# Nanobody variants against cold shock-like protein CspD

Target, cold shock-like protein CspD from Gammaproteobacteria: MAVGKVKWFNNAKGFGFIVPEDGGEDIFAHYSTIQMEGYRSLKAGQEVTYDVQQGPKGLHAENIGFLEEPER

Starting nanobody, numbered sequentially along the chain: DVQLVESGGGLVQPGGSLRLSCAASGFTSSSHALGWFRQAPGKEREFIGAIRWITGKTYYADSEQGRFTISRDNSKNTLYLQMNSLRPEDTAVYYCAKRRVISINVARIDYYGYWGQGTLVTVSS

In silico complex, binder last:
Amino acid sequence: MAVGKVKWFNNAKGFGFIVPEDGGEDIFAHYSTIQMEGYRSLKAGQEVTYDVQQGPKGLHAENIGFLEEPER
Amino acid sequence: DVQLVESGGGLVQPGGSLRLSCAASGFTSSSHALGWFRQAPGKEREFIGAIRWITGKTYYADSEQGRFTISRDNSKNTLYLQMNSLRPEDTAVYYCAKRRVISINVARIDYYGYWGQGTLVTVSS
Repeated sequence: MAVGKVKWFNNAKGFGFIVPEDGGEDIFAHYSTIQMEGYRSLKAGQEVTYDVQQGPKGLHAENIGFLEEPER
Repeated sequence: DVQLVESGGGLVQPGGSLRLSCAASGFTSSSHALGWFRQAPGKEREFIGAIRWITGKTYYADSEQGRFTISRDNSKNTLYLQMNSLRPEDTAVYYCAKRRVISINVARIDYYGYWGQGTLVTVSS
């Protein structure tokens, strides 16, 4: 499981990119990999969890979830 | 702080029943889910089932055979695991856990960020 923040997400096209927490290249994010019922988009700056997969066109995110803030 | 404290473990004969409790506190999110896991000696920690707190909807591992029931009591902030028809292979440390990843997937162990100390259940003659 990796952690990152949404760089941008195009709601009309249903994809965007994630900036990994630990650096490296941006990770492609498609709405179909969001593991939340009814969610079809992400927002810039949103903290997400994902699995990195090697796809035909480069690295992409799978199993996108939302990281809950630590309880205080 | 999030705190999870399991209780109710002990020695029980095969075919017996046991109810585990998990006292939970420190949660403010309405979307949280709590789960039960167990770890038998020499084995990896395995998912038993989970409950979404607000709705009370339960989820069980595909390998679950209907002997265990998950419930909760909102007024006591307590999660329960009712175990029936216990077998020696159910001997394990049982853990209560809370997710920190909001996802439809409730079974993924790396999504659980808060863990209790565990309670030992021994099923033996």

All binding outcomes here are computed from predicted structures, and neither the outcomes nor the structures are measured.

## 1. I102M/D110H

With I102M/D110H in CDR3, predicted affinity is far lower than for the starting design. Binder I102 lies against target M36 and E68 and shares a backbone hydrogen bond with target F66, while D110 only grazes target M1. The variant cannot be placed reliably. Flexible methionine may brace that backbone pairing less well than branched isoleucine, though either mutation could be responsible.

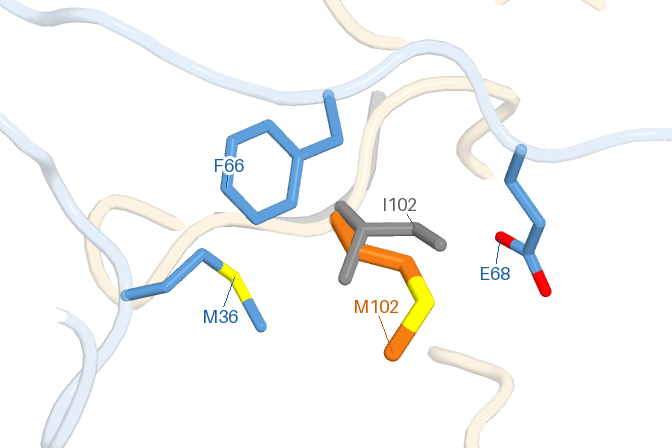
I102M beside target M36, F66 and E68, with the old side chain in gray, the new one in orange and target residues in blue. In every panel, a dashed line is a polar contact in that particular model; the text follows the consensus of the predictions, so the two can differ.

## 2. G26R/D110I

G26R/D110I comes out behind in the prediction. Both original residues are peripheral: G26 in CDR1 brushes target E71, and D110 brushes target M1. No dependable binding geometry emerges, and such faint contacts do not explain the loss. Replacing a flexible glycine or a charged aspartate might alter loop shape.

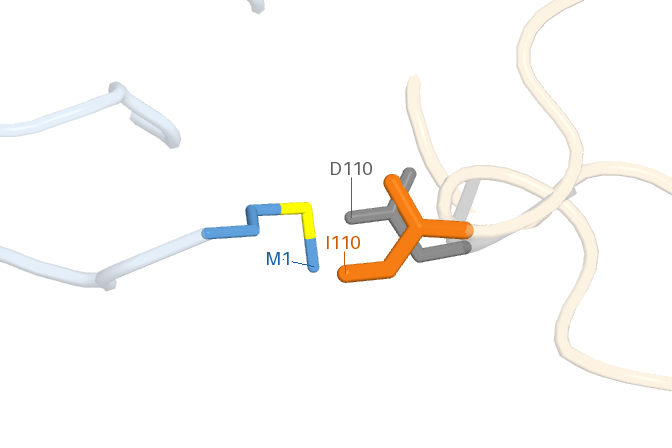
D110I near target M1.

## 3. I104Y/Y111T

The modelled interaction gets weaker with I104Y/Y111T in CDR3. Binder I104 holds target Q35 through packing and a backbone hydrogen bond, and Y111 rests on target M1. The new contacts are uncertain. A larger ring at 104 could crowd the site, or the short threonine at 111 could leave the target's methionine uncovered.

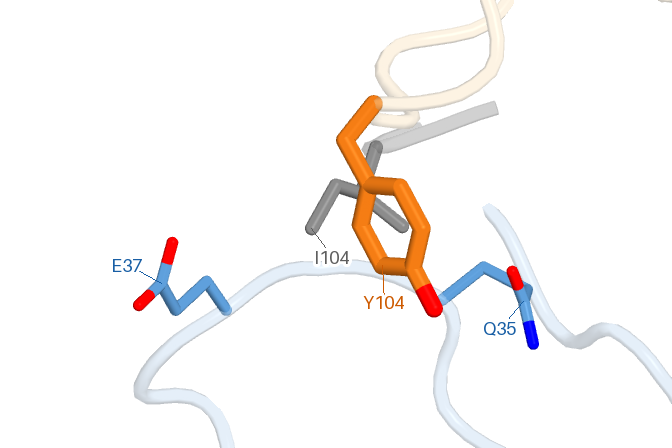
I104Y with target Q35 and E37.

## 4. S103T/D110E

S103T/D110E leaves predicted affinity about the same, so the starting design stays. In CDR3, S103 hydrogen-bonds to the backbone of target Q35, whereas T103 packs against that residue. The longer E110 settles against target M1, but binder V101 loses its own contact there. These exchanges may simply cancel.

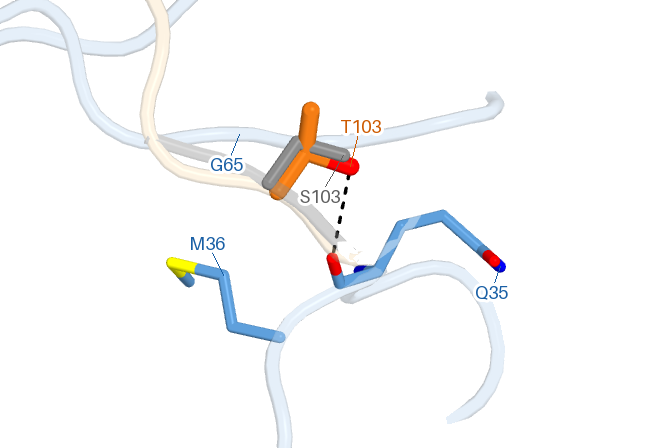
S103T among target Q35, M36 and G65.

## 5. S103Q

S103Q is predicted to bind more tightly and becomes the best design so far. Glutamine gives up serine's hydrogen bond to the target Q35 backbone, instead lying along Q35 and bonding to the backbone of target N63. Nearby, binder I102 trades packing with target M36 for F66, and V101 loses contact with target G65. The likely advantage is reach, since a longer polar side chain can pack and hydrogen-bond at once.

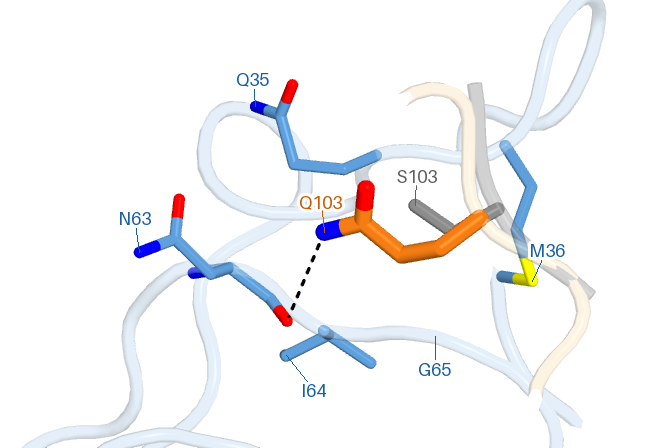
S103Q with target Q35, M36, N63, I64 and G65.

## 6. R99H/V101Y

Adding R99H/V101Y in CDR3 makes the modelled interaction much weaker. Binder V101 nestles against target M1 and T49, while R99 hardly reaches target E68. The variant has no trustworthy placement. Tyrosine may be too large for the valine's space, although a contribution from R99H cannot be excluded.

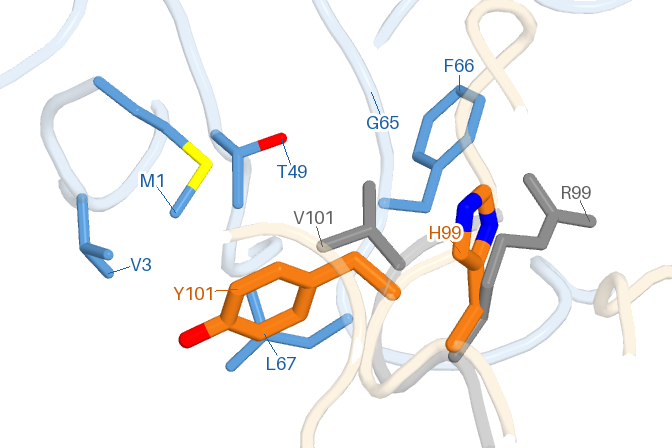
V101Y and R99H with target M1, V3, T49, G65, F66 and L67.

## 7. R100Y/I104L

R100Y/I104L falls far behind the best design so far in the prediction. Both CDR3 positions make backbone-to-backbone hydrogen bonds, R100 with target E68 and I104 with target Q35, and I104 also packs against target Q35 and M36. The variant's binding geometry is unresolved. Side chains influence backbone shape, so either replacement could disturb this pairing.

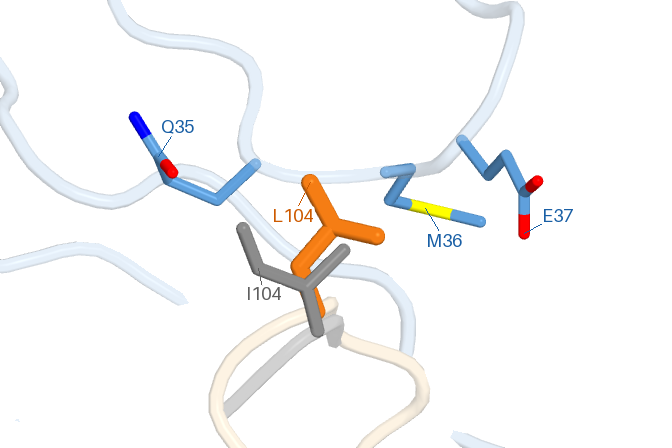
I104L beside target Q35, M36 and E37.

## 8. A33V/R99N

Predicted affinity is higher with A33V/R99N, and both mutations are carried forward with S103Q. Position 33 in CDR1 has no persistent target contact before or after, and N99 skims target E68 just as R99 does. The contacts do not explain the gain. One or both mutations may help support the binding loops from within the nanobody.

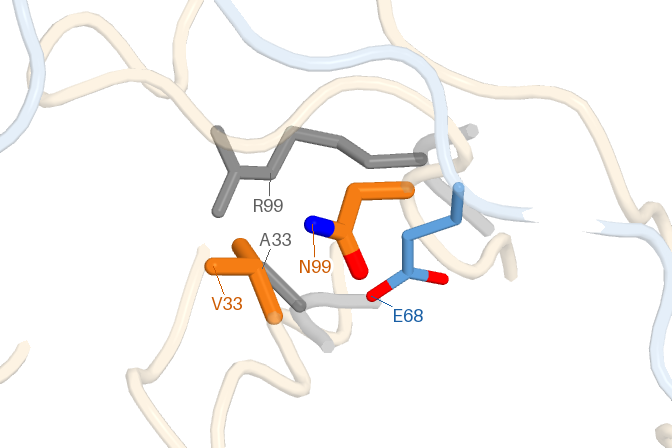
R99N and A33V with target E68.

## 9. V101Y/I104L

V101Y/I104L is predicted to bind far more weakly than the best design so far. It alters the packing of V101 against target M1 and T49 and of I104 against target Q35 and M36, and no convincing complex results. Each mutation also appears in an earlier large loss, which suggests a preference for the original side-chain shapes, but neither is tested alone.

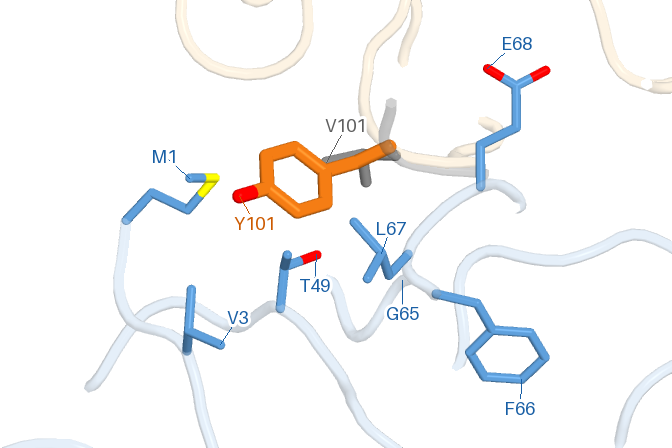
V101Y amid target M1, V3, T49 and G65 through E68.

## 10. N99S/Q103T

N99S/Q103T lowers predicted affinity. Binder position 99 keeps its marginal contact with target E68. T103 hydrogen-bonds to the backbone of target Q35, much like the starting serine, but lacks glutamine's packing on Q35 and its bond to target N63. Shorter reach at 103 is a plausible cause, though N99S may also matter.

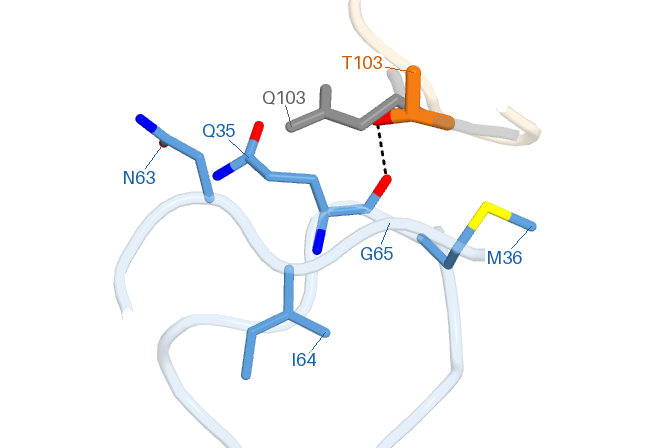
Q103T near target Q35, M36, N63, I64 and G65.

## 11. F27P/Y111F

The F27P/Y111F variant comes out behind in the prediction. F111 still rests on target M1, and CDR1 position 27 still grazes target E71. Binder H32 gains a hydrogen bond to target E68, but target E71 loses its packing with binder V2 and its backbone hydrogen bond with binder T28. Proline may reshape CDR1, although its effect is not separated from the loss of the tyrosine hydroxyl.

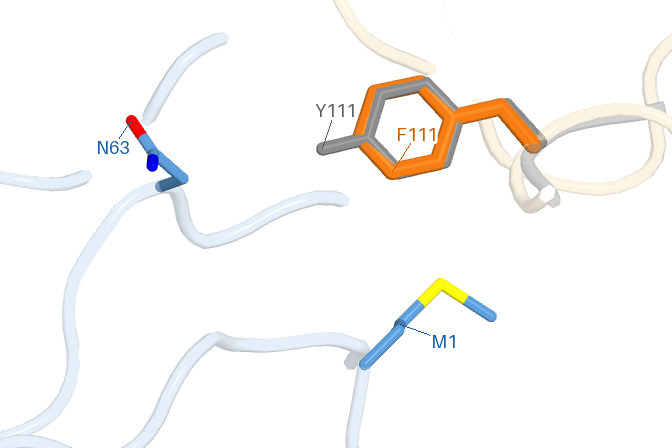
Y111F with target M1 and N63.

## 12. R108F

R108F alone makes the modelled interaction much weaker. In CDR3, R108 forms a salt bridge with target D51, which an uncharged phenylalanine cannot replace. The variant finds no reliable position on the target. The charge pair probably matters, and a bulky hydrophobic ring may also be a poor neighbor for the aspartate.

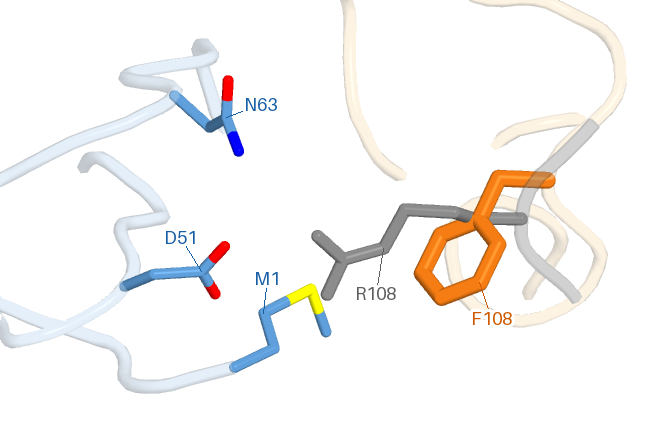
R108F near target M1, D51 and N63.

## 13. S31Y/D110P

With S31Y/D110P, the nanobody is predicted to bind more weakly. S31 in CDR1 brushes target E68, and the larger tyrosine adds only a glancing contact with target Y39. P110 lies against target M1, as D110 does in the best design so far, but binder V101 loses its contact with that methionine. Proline's constrained backbone may shift CDR3, though S31Y could share the blame.

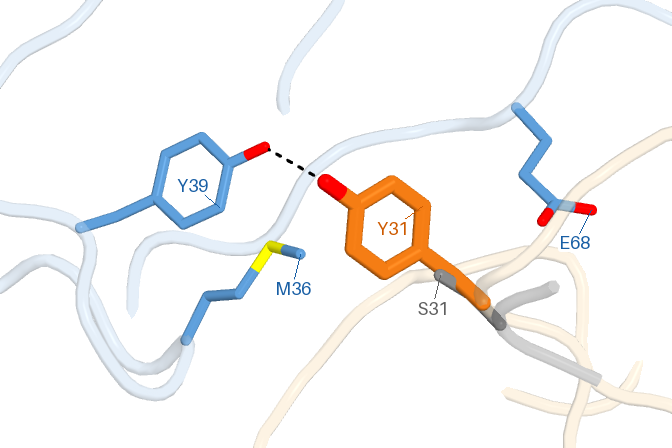
S31Y with target M36, Y39 and E68.

## 14. G26E

G26E comes out about level in the prediction and is not kept. Glycine's faint contact with target E71 disappears, and glutamate finds no lasting partner. Binder V2's packing and T28's backbone hydrogen bond with target E71 also go. Those contacts therefore seem dispensable, and their loss alone may not explain variant 11.

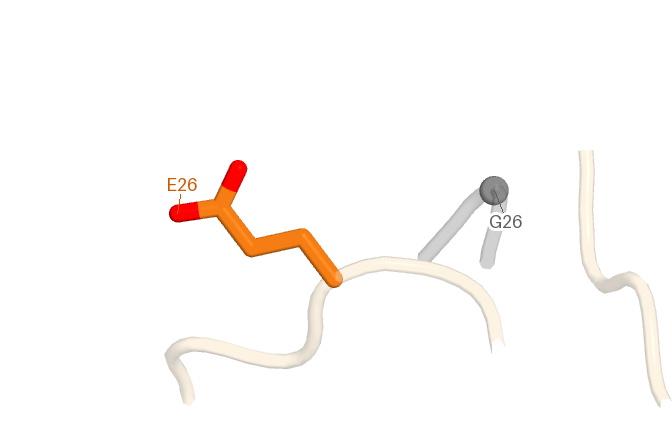
G26E, with the earlier binder laid onto the new pose and no target residue close enough to draw.

## 15. R100F/R108Y

Predicted affinity is far lower for R100F/R108Y. Binder R100 lies against target L67 while pairing backbones with target E68, and R108 supplies the salt bridge to target D51. The variant's contacts cannot be assigned with confidence. Given R108F, the aromatic at 108 could account for the loss, leaving the cost of R100F unknown.

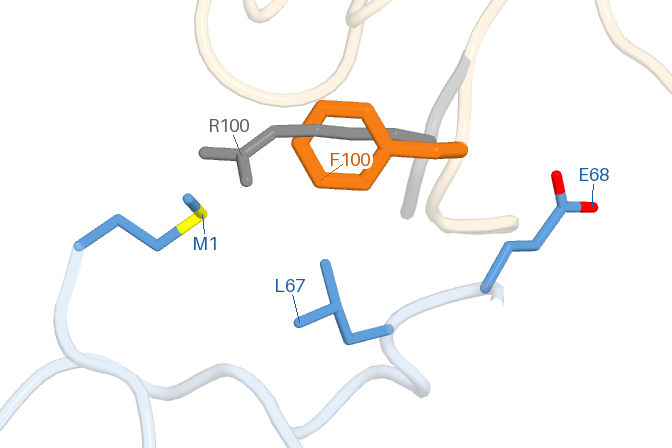
R100F laid onto the earlier design's pose, beside target M1, L67 and E68.

## 16. H32K/Q103H

The modelled interaction gets stronger with H32K/Q103H, making this the best design so far. Neither histidine nor lysine at CDR1 position 32 holds a steady target contact. H103 retains glutamine's packing with target Q35 and its hydrogen bond to the target N63 backbone, and also packs against N63. A flat polar ring may fill this spot better, although an indirect benefit from K32 is possible.

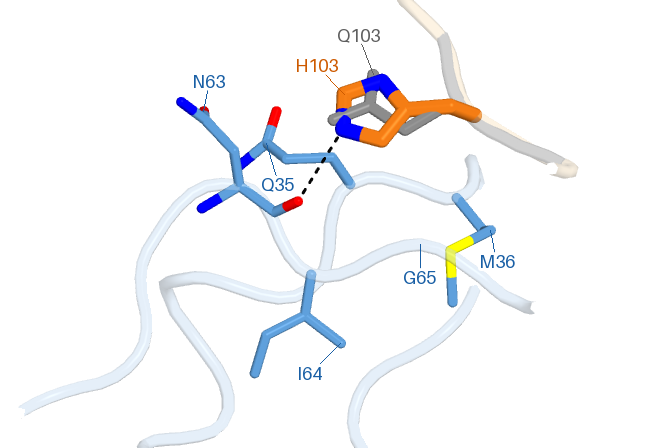
Q103H among target Q35, M36, N63, I64 and G65.

## 17. R108V

R108V is predicted to bind more weakly. The salt bridge to target D51 vanishes, and valine makes no lasting target contact. Binder H103 and Y111 form new hydrogen bonds to target N63, while H103 loses its bond to that residue's backbone and T28 loses its backbone bond with target E71. The rearrangement apparently cannot make up for the missing charge pair.

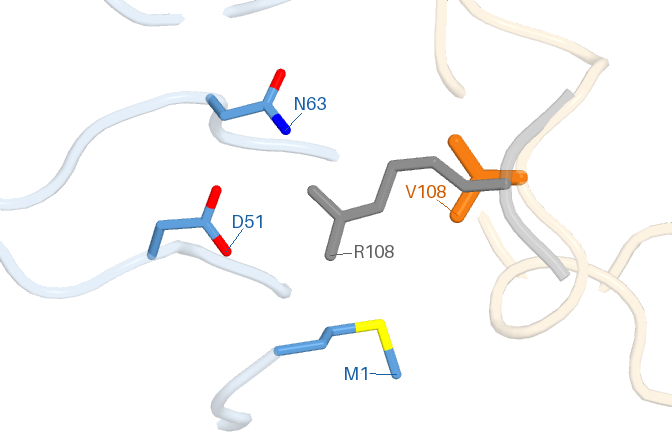
R108V beside target M1, D51 and N63.

## 18. V101I

V101I comes out far behind in the prediction. Isoleucine keeps valine's packing against target T49 and G65 and even reaches target L67, so the contacts alone do not explain the drop. Together with the V101Y variants, the result suggests a tight space where even one extra carbon may strain the neighboring backbone pairing.

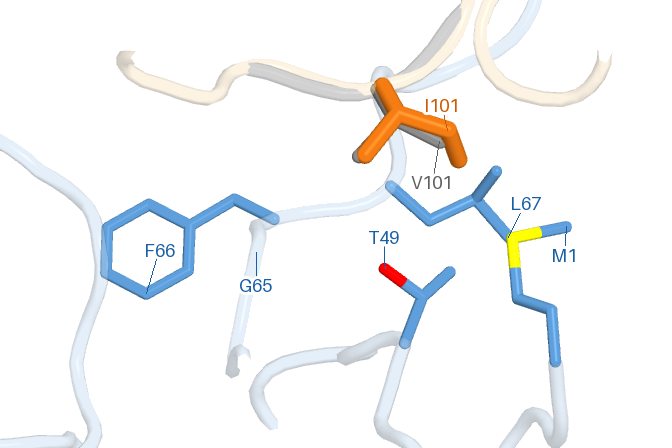
V101I with target M1, T49, G65, F66 and L67.

## 19. R100K

Predicted affinity is essentially unchanged by R100K, and arginine is retained. Lysine preserves both the packing against target L67 and the backbone hydrogen bond with target E68. Either long, flexible, positively charged side chain appears to serve here.

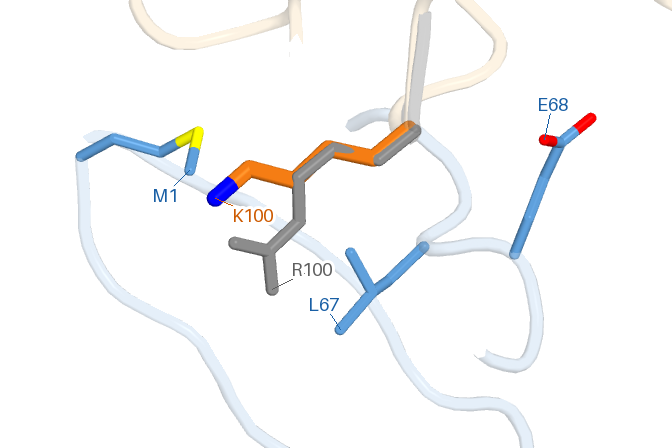
R100K near target M1, L67 and E68.

## The best design and what the predictions favor

The best design overall is variant 16, which carries H32K/A33V/R99N/S103H relative to the start. It is predicted to bind far more tightly than the starting design, with moderate confidence in the modelled interface.

Final sequence: DVQLVESGGGLVQPGGSLRLSCAASGFTSSSKVLGWFRQAPGKEREFIGAIRWITGKTYYADSEQGRFTISRDNSKNTLYLQMNSLRPEDTAVYYCAKNRVIHINVARIDYYGYWGQGTLVTVSS

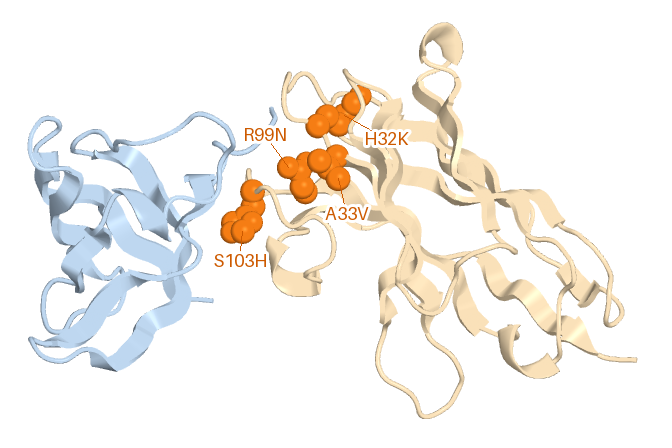
The whole final complex, with the target in pale blue, the binder in pale orange and side chains that differ from the start as orange spheres.

CDR3 carries most of the interface, with binder R100, I102 and I104 pairing backbones with target E68, F66 and Q35, respectively. The predictions favor arginine or lysine at 100, a small valine at 101, and isoleucine at 102 and 104, though the evidence for both isoleucines comes from paired mutations. At 103 they favor a polar side chain that spans target Q35 and N63: glutamine, or histidine as tested alongside K32. Position 108 does best with arginine facing target D51.

Around this core, binder K98 forms a salt bridge with target E68, binder D110 and Y111 cover target M1, and binder V2, F27, T28 and Y114 meet target E71. The V33/N99 pair is also favored, possibly as loop support.

The predictions argue against enlarging 101, shortening 103 or replacing the charge at 108 with a hydrophobic side chain. Aromatics at 100 or 104 and prolines at 27 or 110 also merit caution, although each appears only alongside another mutation.